User: What surface does this nanobody cover on its target, protein-N(pi)-phosphohistidine--D-fructose phosphotransferase?

Target sequence: MTTRAGRDEIQPFSSERNLHIVAVTACATGVAHTYMAAEQLEKLAKQYHFAIKIETQGVLGLKNPITDKDIFESELAIIASDITIDNPSRFDGCRILNVCINSLLLKPAEVIAAMRKSLNLPRGNVIDL

Starting nanobody: QVQLVESGGGLVQAGGSLRLSCGASGTFIRINIAGWYRQASGKQRELVASIDSDGNTDYADSVKGRFTISRDNAKNTVYLQMNSLKPEDTAVYYCKARILSGGAGRDYWGQGTQVTVSS

The two are predicted to dock like this:
Amino acid sequence: MTTRAGRDEIQPFSSERNLHIVAVTACATGVAHTYMAAEQLEKLAKQYHFAIKIETQGVLGLKNPITDKDIFESELAIIASDITIDNPSRFDGCRILNVCINSLLLKPAEVIAAMRKSLNLPRGNVIDL
Amino acid sequence: QVQLVESGGGLVQAGGSLRLSCGASGTFIRINIAGWYRQASGKQRELVASIDSDGNTDYADSVKGRFTISRDNAKNTVYLQMNSLKPEDTAVYYCKARILSGGAGRDYWGQGTQVTVSS
């Protein structure tokens, strides 16, 4: 049985678990790091109990594209990218968390803390981690 | 300043109909994507229907076939036609819209309008 350790208490983002997050991952080569970042975000979503849809911008093109409807329904956009993502203006006015892929992979607790901070700020806030 | 104002809520018997309106005020604005959410007492706010700038619509499963979202871009207004209403449709209904001004978009919420469906 896995219990909470004293390191980072696993607190859900919402007691009703209706939090919708969108994310984009991209790296310069569009290969392993893009998909490792997506996998890390999926792990965090399970661990911290939020819904997430992740678009990857890889060498074979854009996959799982984030739509206007997805953005409309979301509370926060996580841009986990080492490069300029395609069509970044679609996220104008959203809560935005910018993080490089290495930070997401190596410091996931800081990403979670930044998400909590962003969600307590008005829409339009941008946090660069 | 942009404001969203809902109207059309009220008390209706089961099987009845209501039409909600959400008007966006402001100069040099237009609605990108808009939708209706509802929140029943003690429950999570849920998306009921949405309509994008091309007119594509989407609906929650619980309202498909009974509710219709539409828009009038000339009036910057979004509508929700609610037919065959059930007591479980009782909620505060909120309009949400992403409003464009000079190409930049921002989300706005209305204040909410009560819909009560009696059995």

Model: The site in question spans helical segments and their neighbouring loops, a surface rich in charged side chains, although the starting nanobody has no reliable placement there. All structures and binding changes here come from a model's assessment of each predicted interface, not from measurement. Numbering runs sequentially along each chain rather than by an antibody scheme.

User: How does D58S, in CDR2, fare against the target compared with the starting design?

Model: It is predicted to fare about equally. Neither the aspartate nor the smaller, neutral serine gives a dependable complex, so contacts cannot explain the result. The starting design remains the running best.

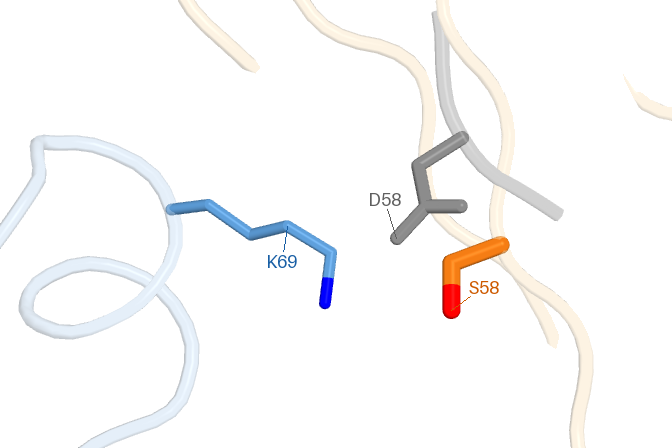
D58S near target K69, with the old side chain gray, the new one orange and the target's residues blue. Only one of the repeated predictions is pictured each time, with dashes for its possible hydrogen bonds; the description keeps to bonds found in a majority of the models.

User: Claim: G105F, in CDR3, makes a better binder than the running best. Agree or disagree?

Model: Agree, it is predicted to bind better. The complex now takes a definite arrangement, with the phenylalanine grazing target D92 and G93. The ring may offer that loop a surface that glycine lacks. G105F is carried forward.

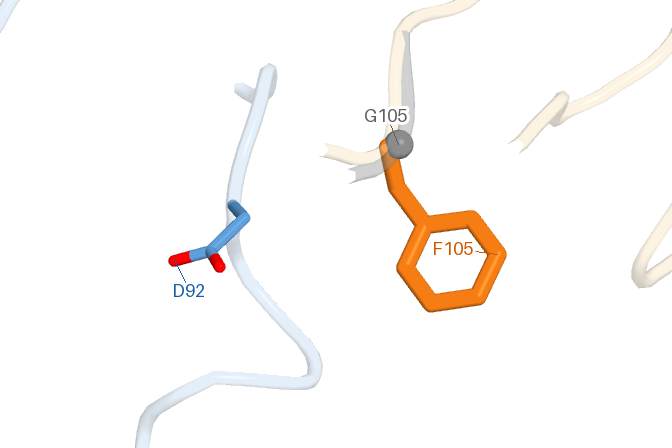
G105F with target D92.

User: Does S53D/D107I tend to improve or spoil binding?

Model: It tends to improve predicted binding, and both substitutions are kept. Binder position 53, in CDR2, makes no lasting target contact either way. In CDR3, D107 rests against target R123, whereas I107 lightly touches target F72 and R123. Binder R98 also trades a hydrogen bond to the backbone of target D92 for a salt bridge with target D68. A nonpolar side chain plausibly suits the vicinity of F72, but this candidate cannot separate the two substitutions.

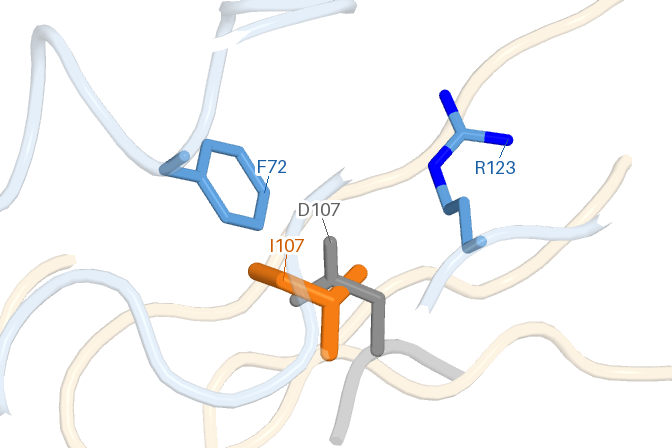
D107I with target F72 and R123.

User: Is R106G tolerated without loss of affinity?

Model: Yes, and predicted affinity even improves. This CDR3 arginine only skims target D92 and G93, and glycine keeps a faint contact with G93. No interaction is gained, so the benefit may come from shedding bulk or freeing the loop's backbone. R106G joins the running best.

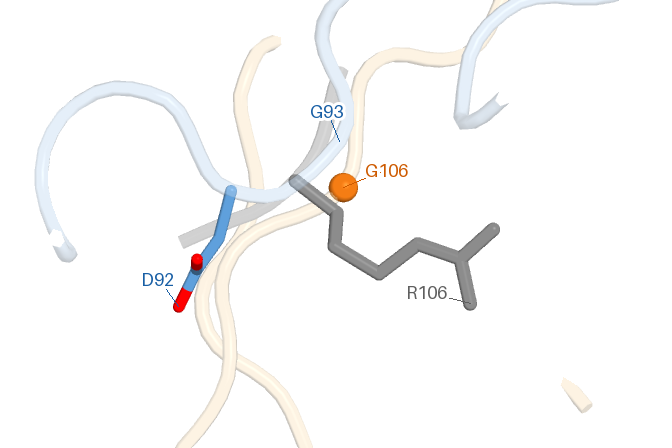
R106G with target D92 and G93.

User: Is A34R better, worse or the same as the running best?

Model: Far worse, by prediction. This CDR1 alanine just reaches target F72, and with arginine the nanobody can no longer be placed reliably. There is probably too little room for a long, charged side chain. Alanine stays.

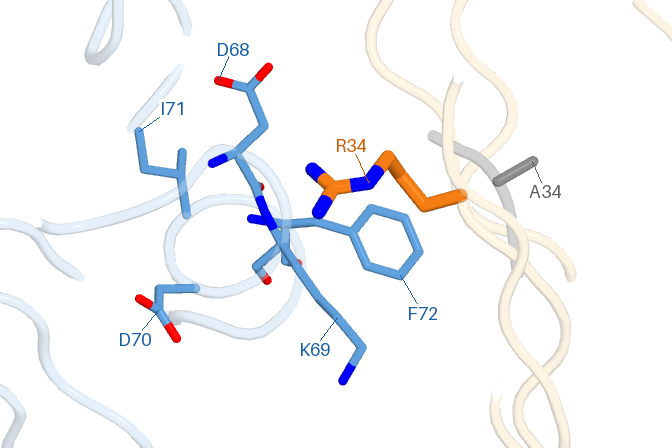
A34R laid onto the earlier design's pose, with target D68, K69, D70, I71 and F72.

User: How does G106K compare with the running best?

Model: It fares worse in the model. The glycine's slight contact with target G93 disappears, and lysine finds no steady partner. Binder N32 gains contact with target D68, and binder I107 with target F72, without making up the difference. Since lysine and arginine both trail glycine, this position seems to favor flexibility or small size over a long cation. G106 is retained.

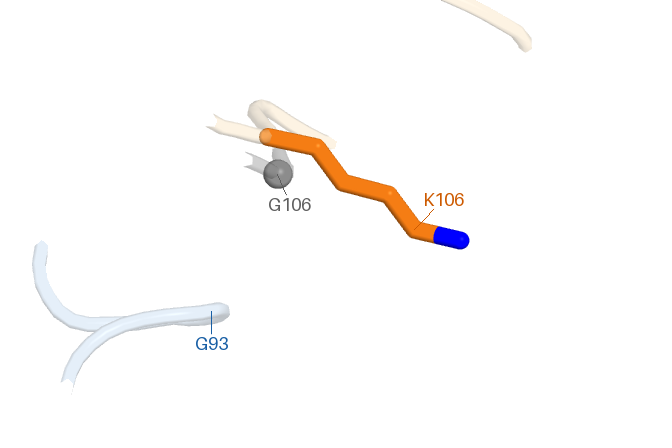
G106K with target G93.

User: Claim: the F105L candidate binds better than the running best. Agree or disagree?

Model: Disagree; it is expected to bind worse. Phenylalanine brushes target S89, D92 and G93, while leucine reaches only D92 and G93. The shorter side chain may cover this edge of the site less well, so F105 stays.

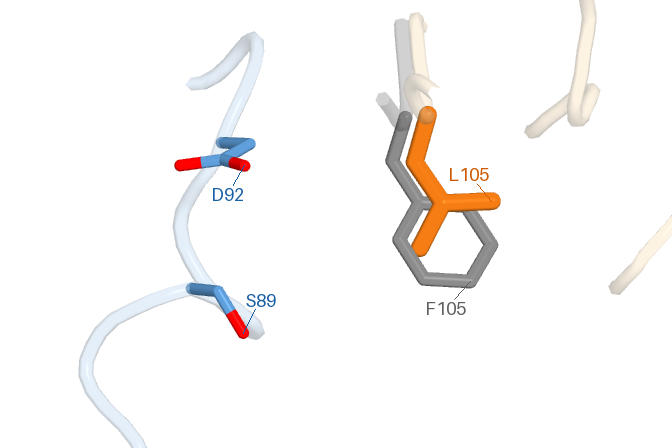
F105L with target S89 and D92.

User: Would I107D tend to improve binding or spoil it?

Model: It tends to spoil predicted binding, by a large margin. Isoleucine lies against target R123; aspartate keeps that contact and even adds a salt bridge. However, binder I33 loses its packing against target D68, and binder R98 gives up its salt bridge with D68 for a hydrogen bond to the backbone of target D92. An attractive local charge pair apparently comes at the expense of more useful contacts elsewhere. I107 stays, and this reversal supports its part in the earlier double substitution.

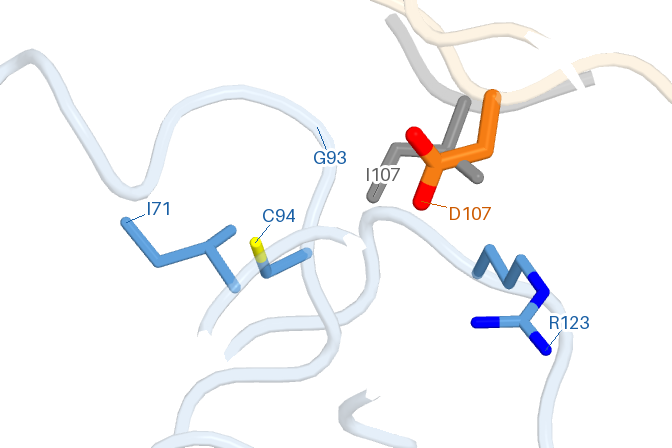
I107D with target I71, G93, C94 and R123.

User: Can the nanobody take F105R without losing affinity?

Model: Yes, with computed affinity about unchanged. The ring's light contacts with target S89, D92 and G93 give way to firmer packing of arginine against D92. Both side chains are large and have a flat end, which may explain why they outdo leucine and glycine. The running best keeps F105.

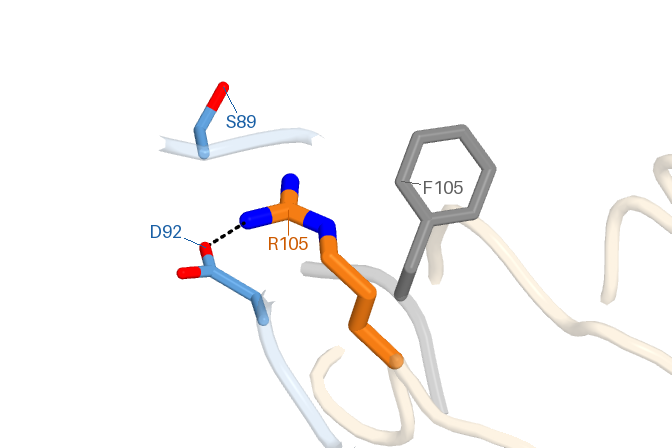
F105R with target S89 and D92.

User: For binding the target, is I107F better, worse or the same?

Model: Worse, in the prediction. Isoleucine leans on target R123, while phenylalanine presses against target I71, F72, G93 and C94 as well. The wider contact does not explain the decline, though the ring might crowd this spot. Touching more of the target is no guarantee of a better design, and I107 is kept.

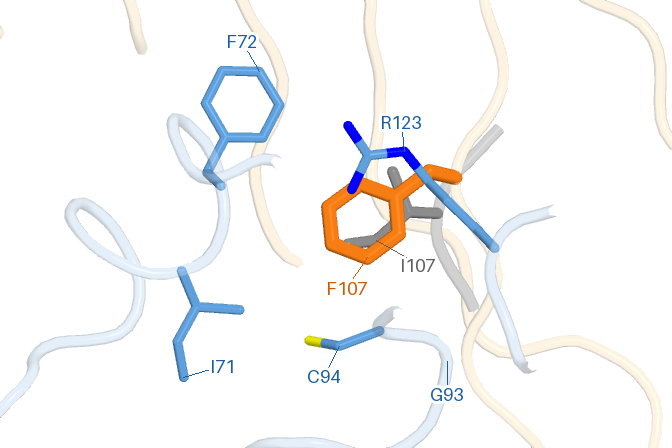
I107F with target I71, F72, G93, C94 and R123.

User: How does I107N fare next to the running best?

Model: It is predicted to fare worse. Asparagine gives up the packing against target R123 and only grazes target G93 and C94. Taken with aspartate and phenylalanine, this suggests a preference for a nonpolar side chain of moderate size. Isoleucine remains.

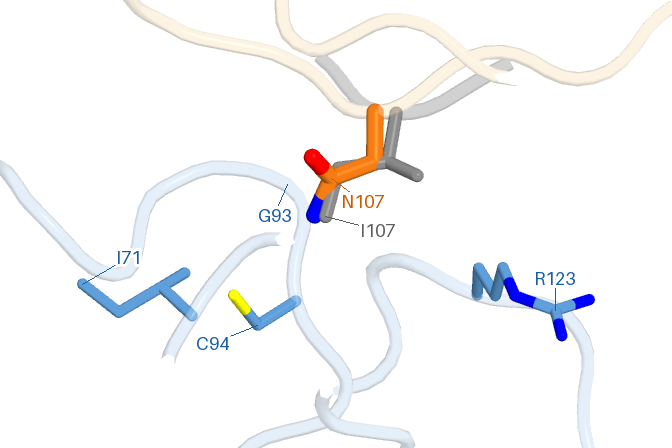
I107N with target I71, G93, C94 and R123.

User: Claim: A104R gives a better binder than the running best. Do you agree?

Model: Yes, its modelled binding is better. This CDR3 alanine has no consistent contact with the target, whereas arginine forms a salt bridge with target D92. Its length and positive charge probably let it use a carboxylate that the neighbouring binder F105 only brushes. A104R is carried forward.

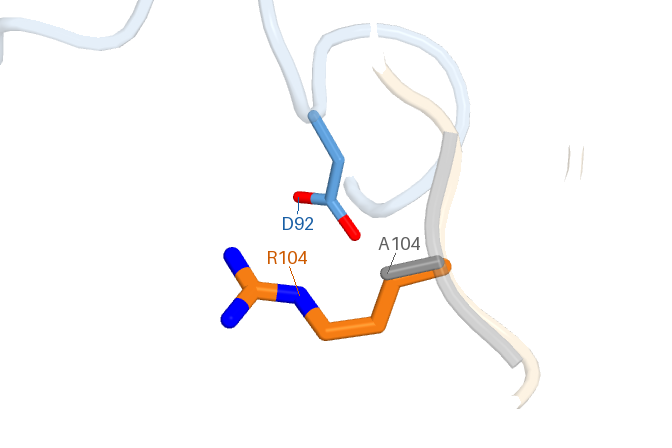
A104R with target D92.

User: Does the I33T substitution tend to help or harm binding?

Model: It tends to harm predicted binding. This CDR1 isoleucine sits against target D68, K69 and F72, and threonine holds on to F72 alone. Binder D53 also comes close to target D68, bringing negative charges together. Lost packing and repulsion may both contribute, and I33 stays.

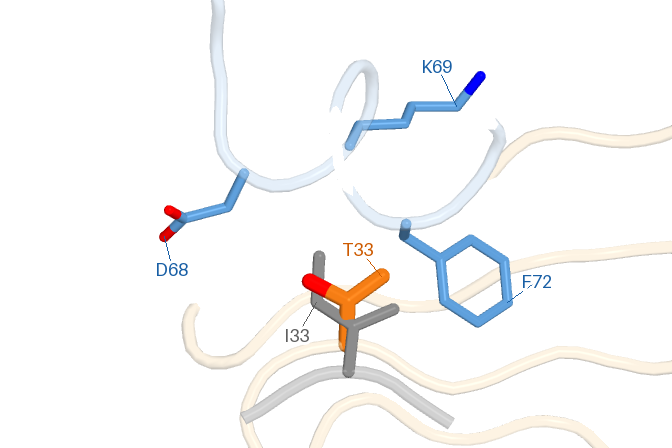
I33T with target D68, K69 and F72.

User: Is G35R tolerated with affinity intact?

Model: No, predicted affinity falls sharply. This CDR1 glycine makes marginal contact with target F72, and the arginine candidate has no trustworthy bound arrangement. As at binder position 34, a large side chain likely obstructs the close approach to F72. Glycine is retained.

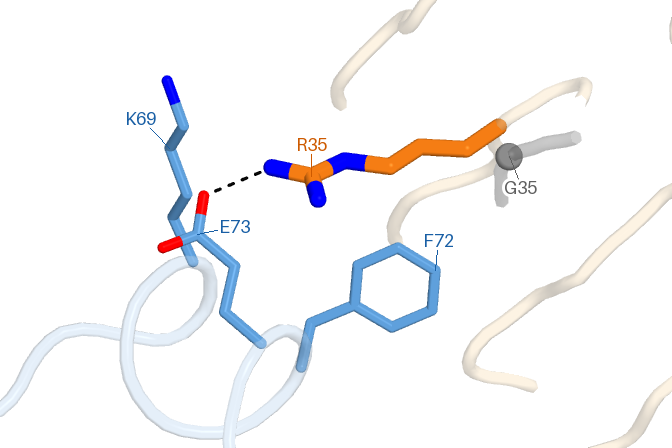
G35R laid onto the earlier design's pose, with target K69, F72 and E73.

User: Is S50Q/F105H better, worse or the same as the running best?

Model: Far worse, as computed. In CDR2, S50 lightly touches target K69 and F72, while Q50 settles against F72 and hydrogen bonds to target E73. In CDR3, H105 keeps the phenylalanine's faint contacts with target D92 and G93 but loses those with S89 and R90. The framework suffers too: binder Y37 no longer packs against target F72, nor binder L47 against target E73. Glutamine may be displacing them, but neither substitution is tested alone, so the cause is uncertain. Neither is kept.

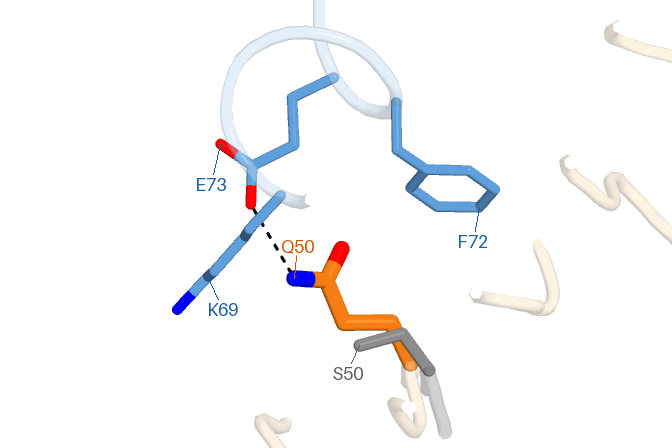
S50Q with target K69, F72 and E73.

User: Briefly, how does K96P fare against the target?

Model: It fares worse than the running best in the prediction. This CDR3 lysine rests on target F72 and hydrogen bonds to its backbone, despite lying near the like charge of target R123. Proline keeps the packing but cannot donate that bond, and binder R98 loses contact with target I71. Those losses seem to outweigh any relief from repulsion, so K96 stays.

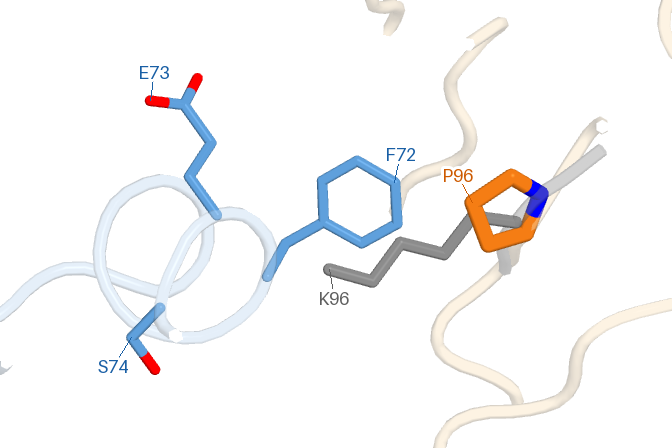
K96P with target F72, E73 and S74.

User: Which design comes out best overall?

Model: The one carrying S53D/A104R/G105F/R106G/D107I. It is predicted to bind far better than the start, and its interface is modelled with confidence.

Final sequence: QVQLVESGGGLVQAGGSLRLSCGASGTFIRINIAGWYRQASGKQRELVASIDDDGNTDYADSVKGRFTISRDNAKNTVYLQMNSLKPEDTAVYYCKARILSGGRFGIYWGQGTQVTVSS

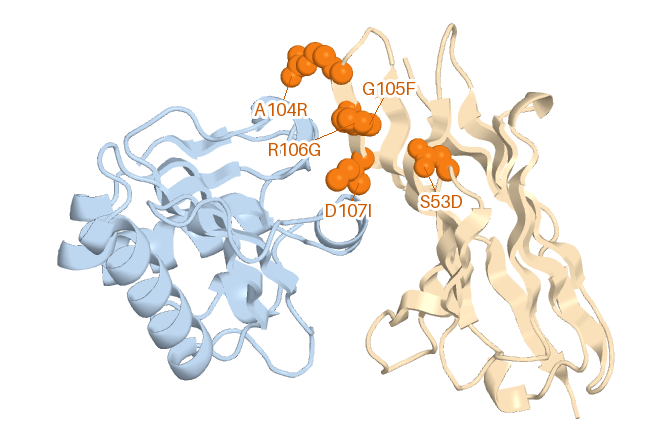
The whole final complex, with the target pale blue, the binder pale orange and the side chains that differ from the start as orange spheres.

User: What does this target want from a binder?

Model: The predictions favor close packing around target F72, with complementary polar groups nearby. Binder I33, Y37 and K96 all lie against F72, and K96 also bonds to its backbone. In the framework, binder L47 meets target E73 and binder Q44 meets target R17. Salt bridges join binder R98 to target D68, binder R104 to target D92 and binder D58 to target K69, although the only test of D58 comes before there is a reliable complex. Binder N32 hydrogen bonds to target D68, and binder R98 also engages target I71 and the backbone of target R90.

Within CDR3, they favor lysine at 96, arginine at 104, phenylalanine or arginine at 105, glycine at 106 and a medium-sized nonpolar residue such as isoleucine at 107. They disfavor arginine at the small CDR1 positions 34 and 35, a smaller polar residue at 33, and acidic, polar or bulky aromatic replacements at 107. A new salt bridge or hydrogen bond looks worthwhile only when the existing contacts around target D68, F72 and E73 survive.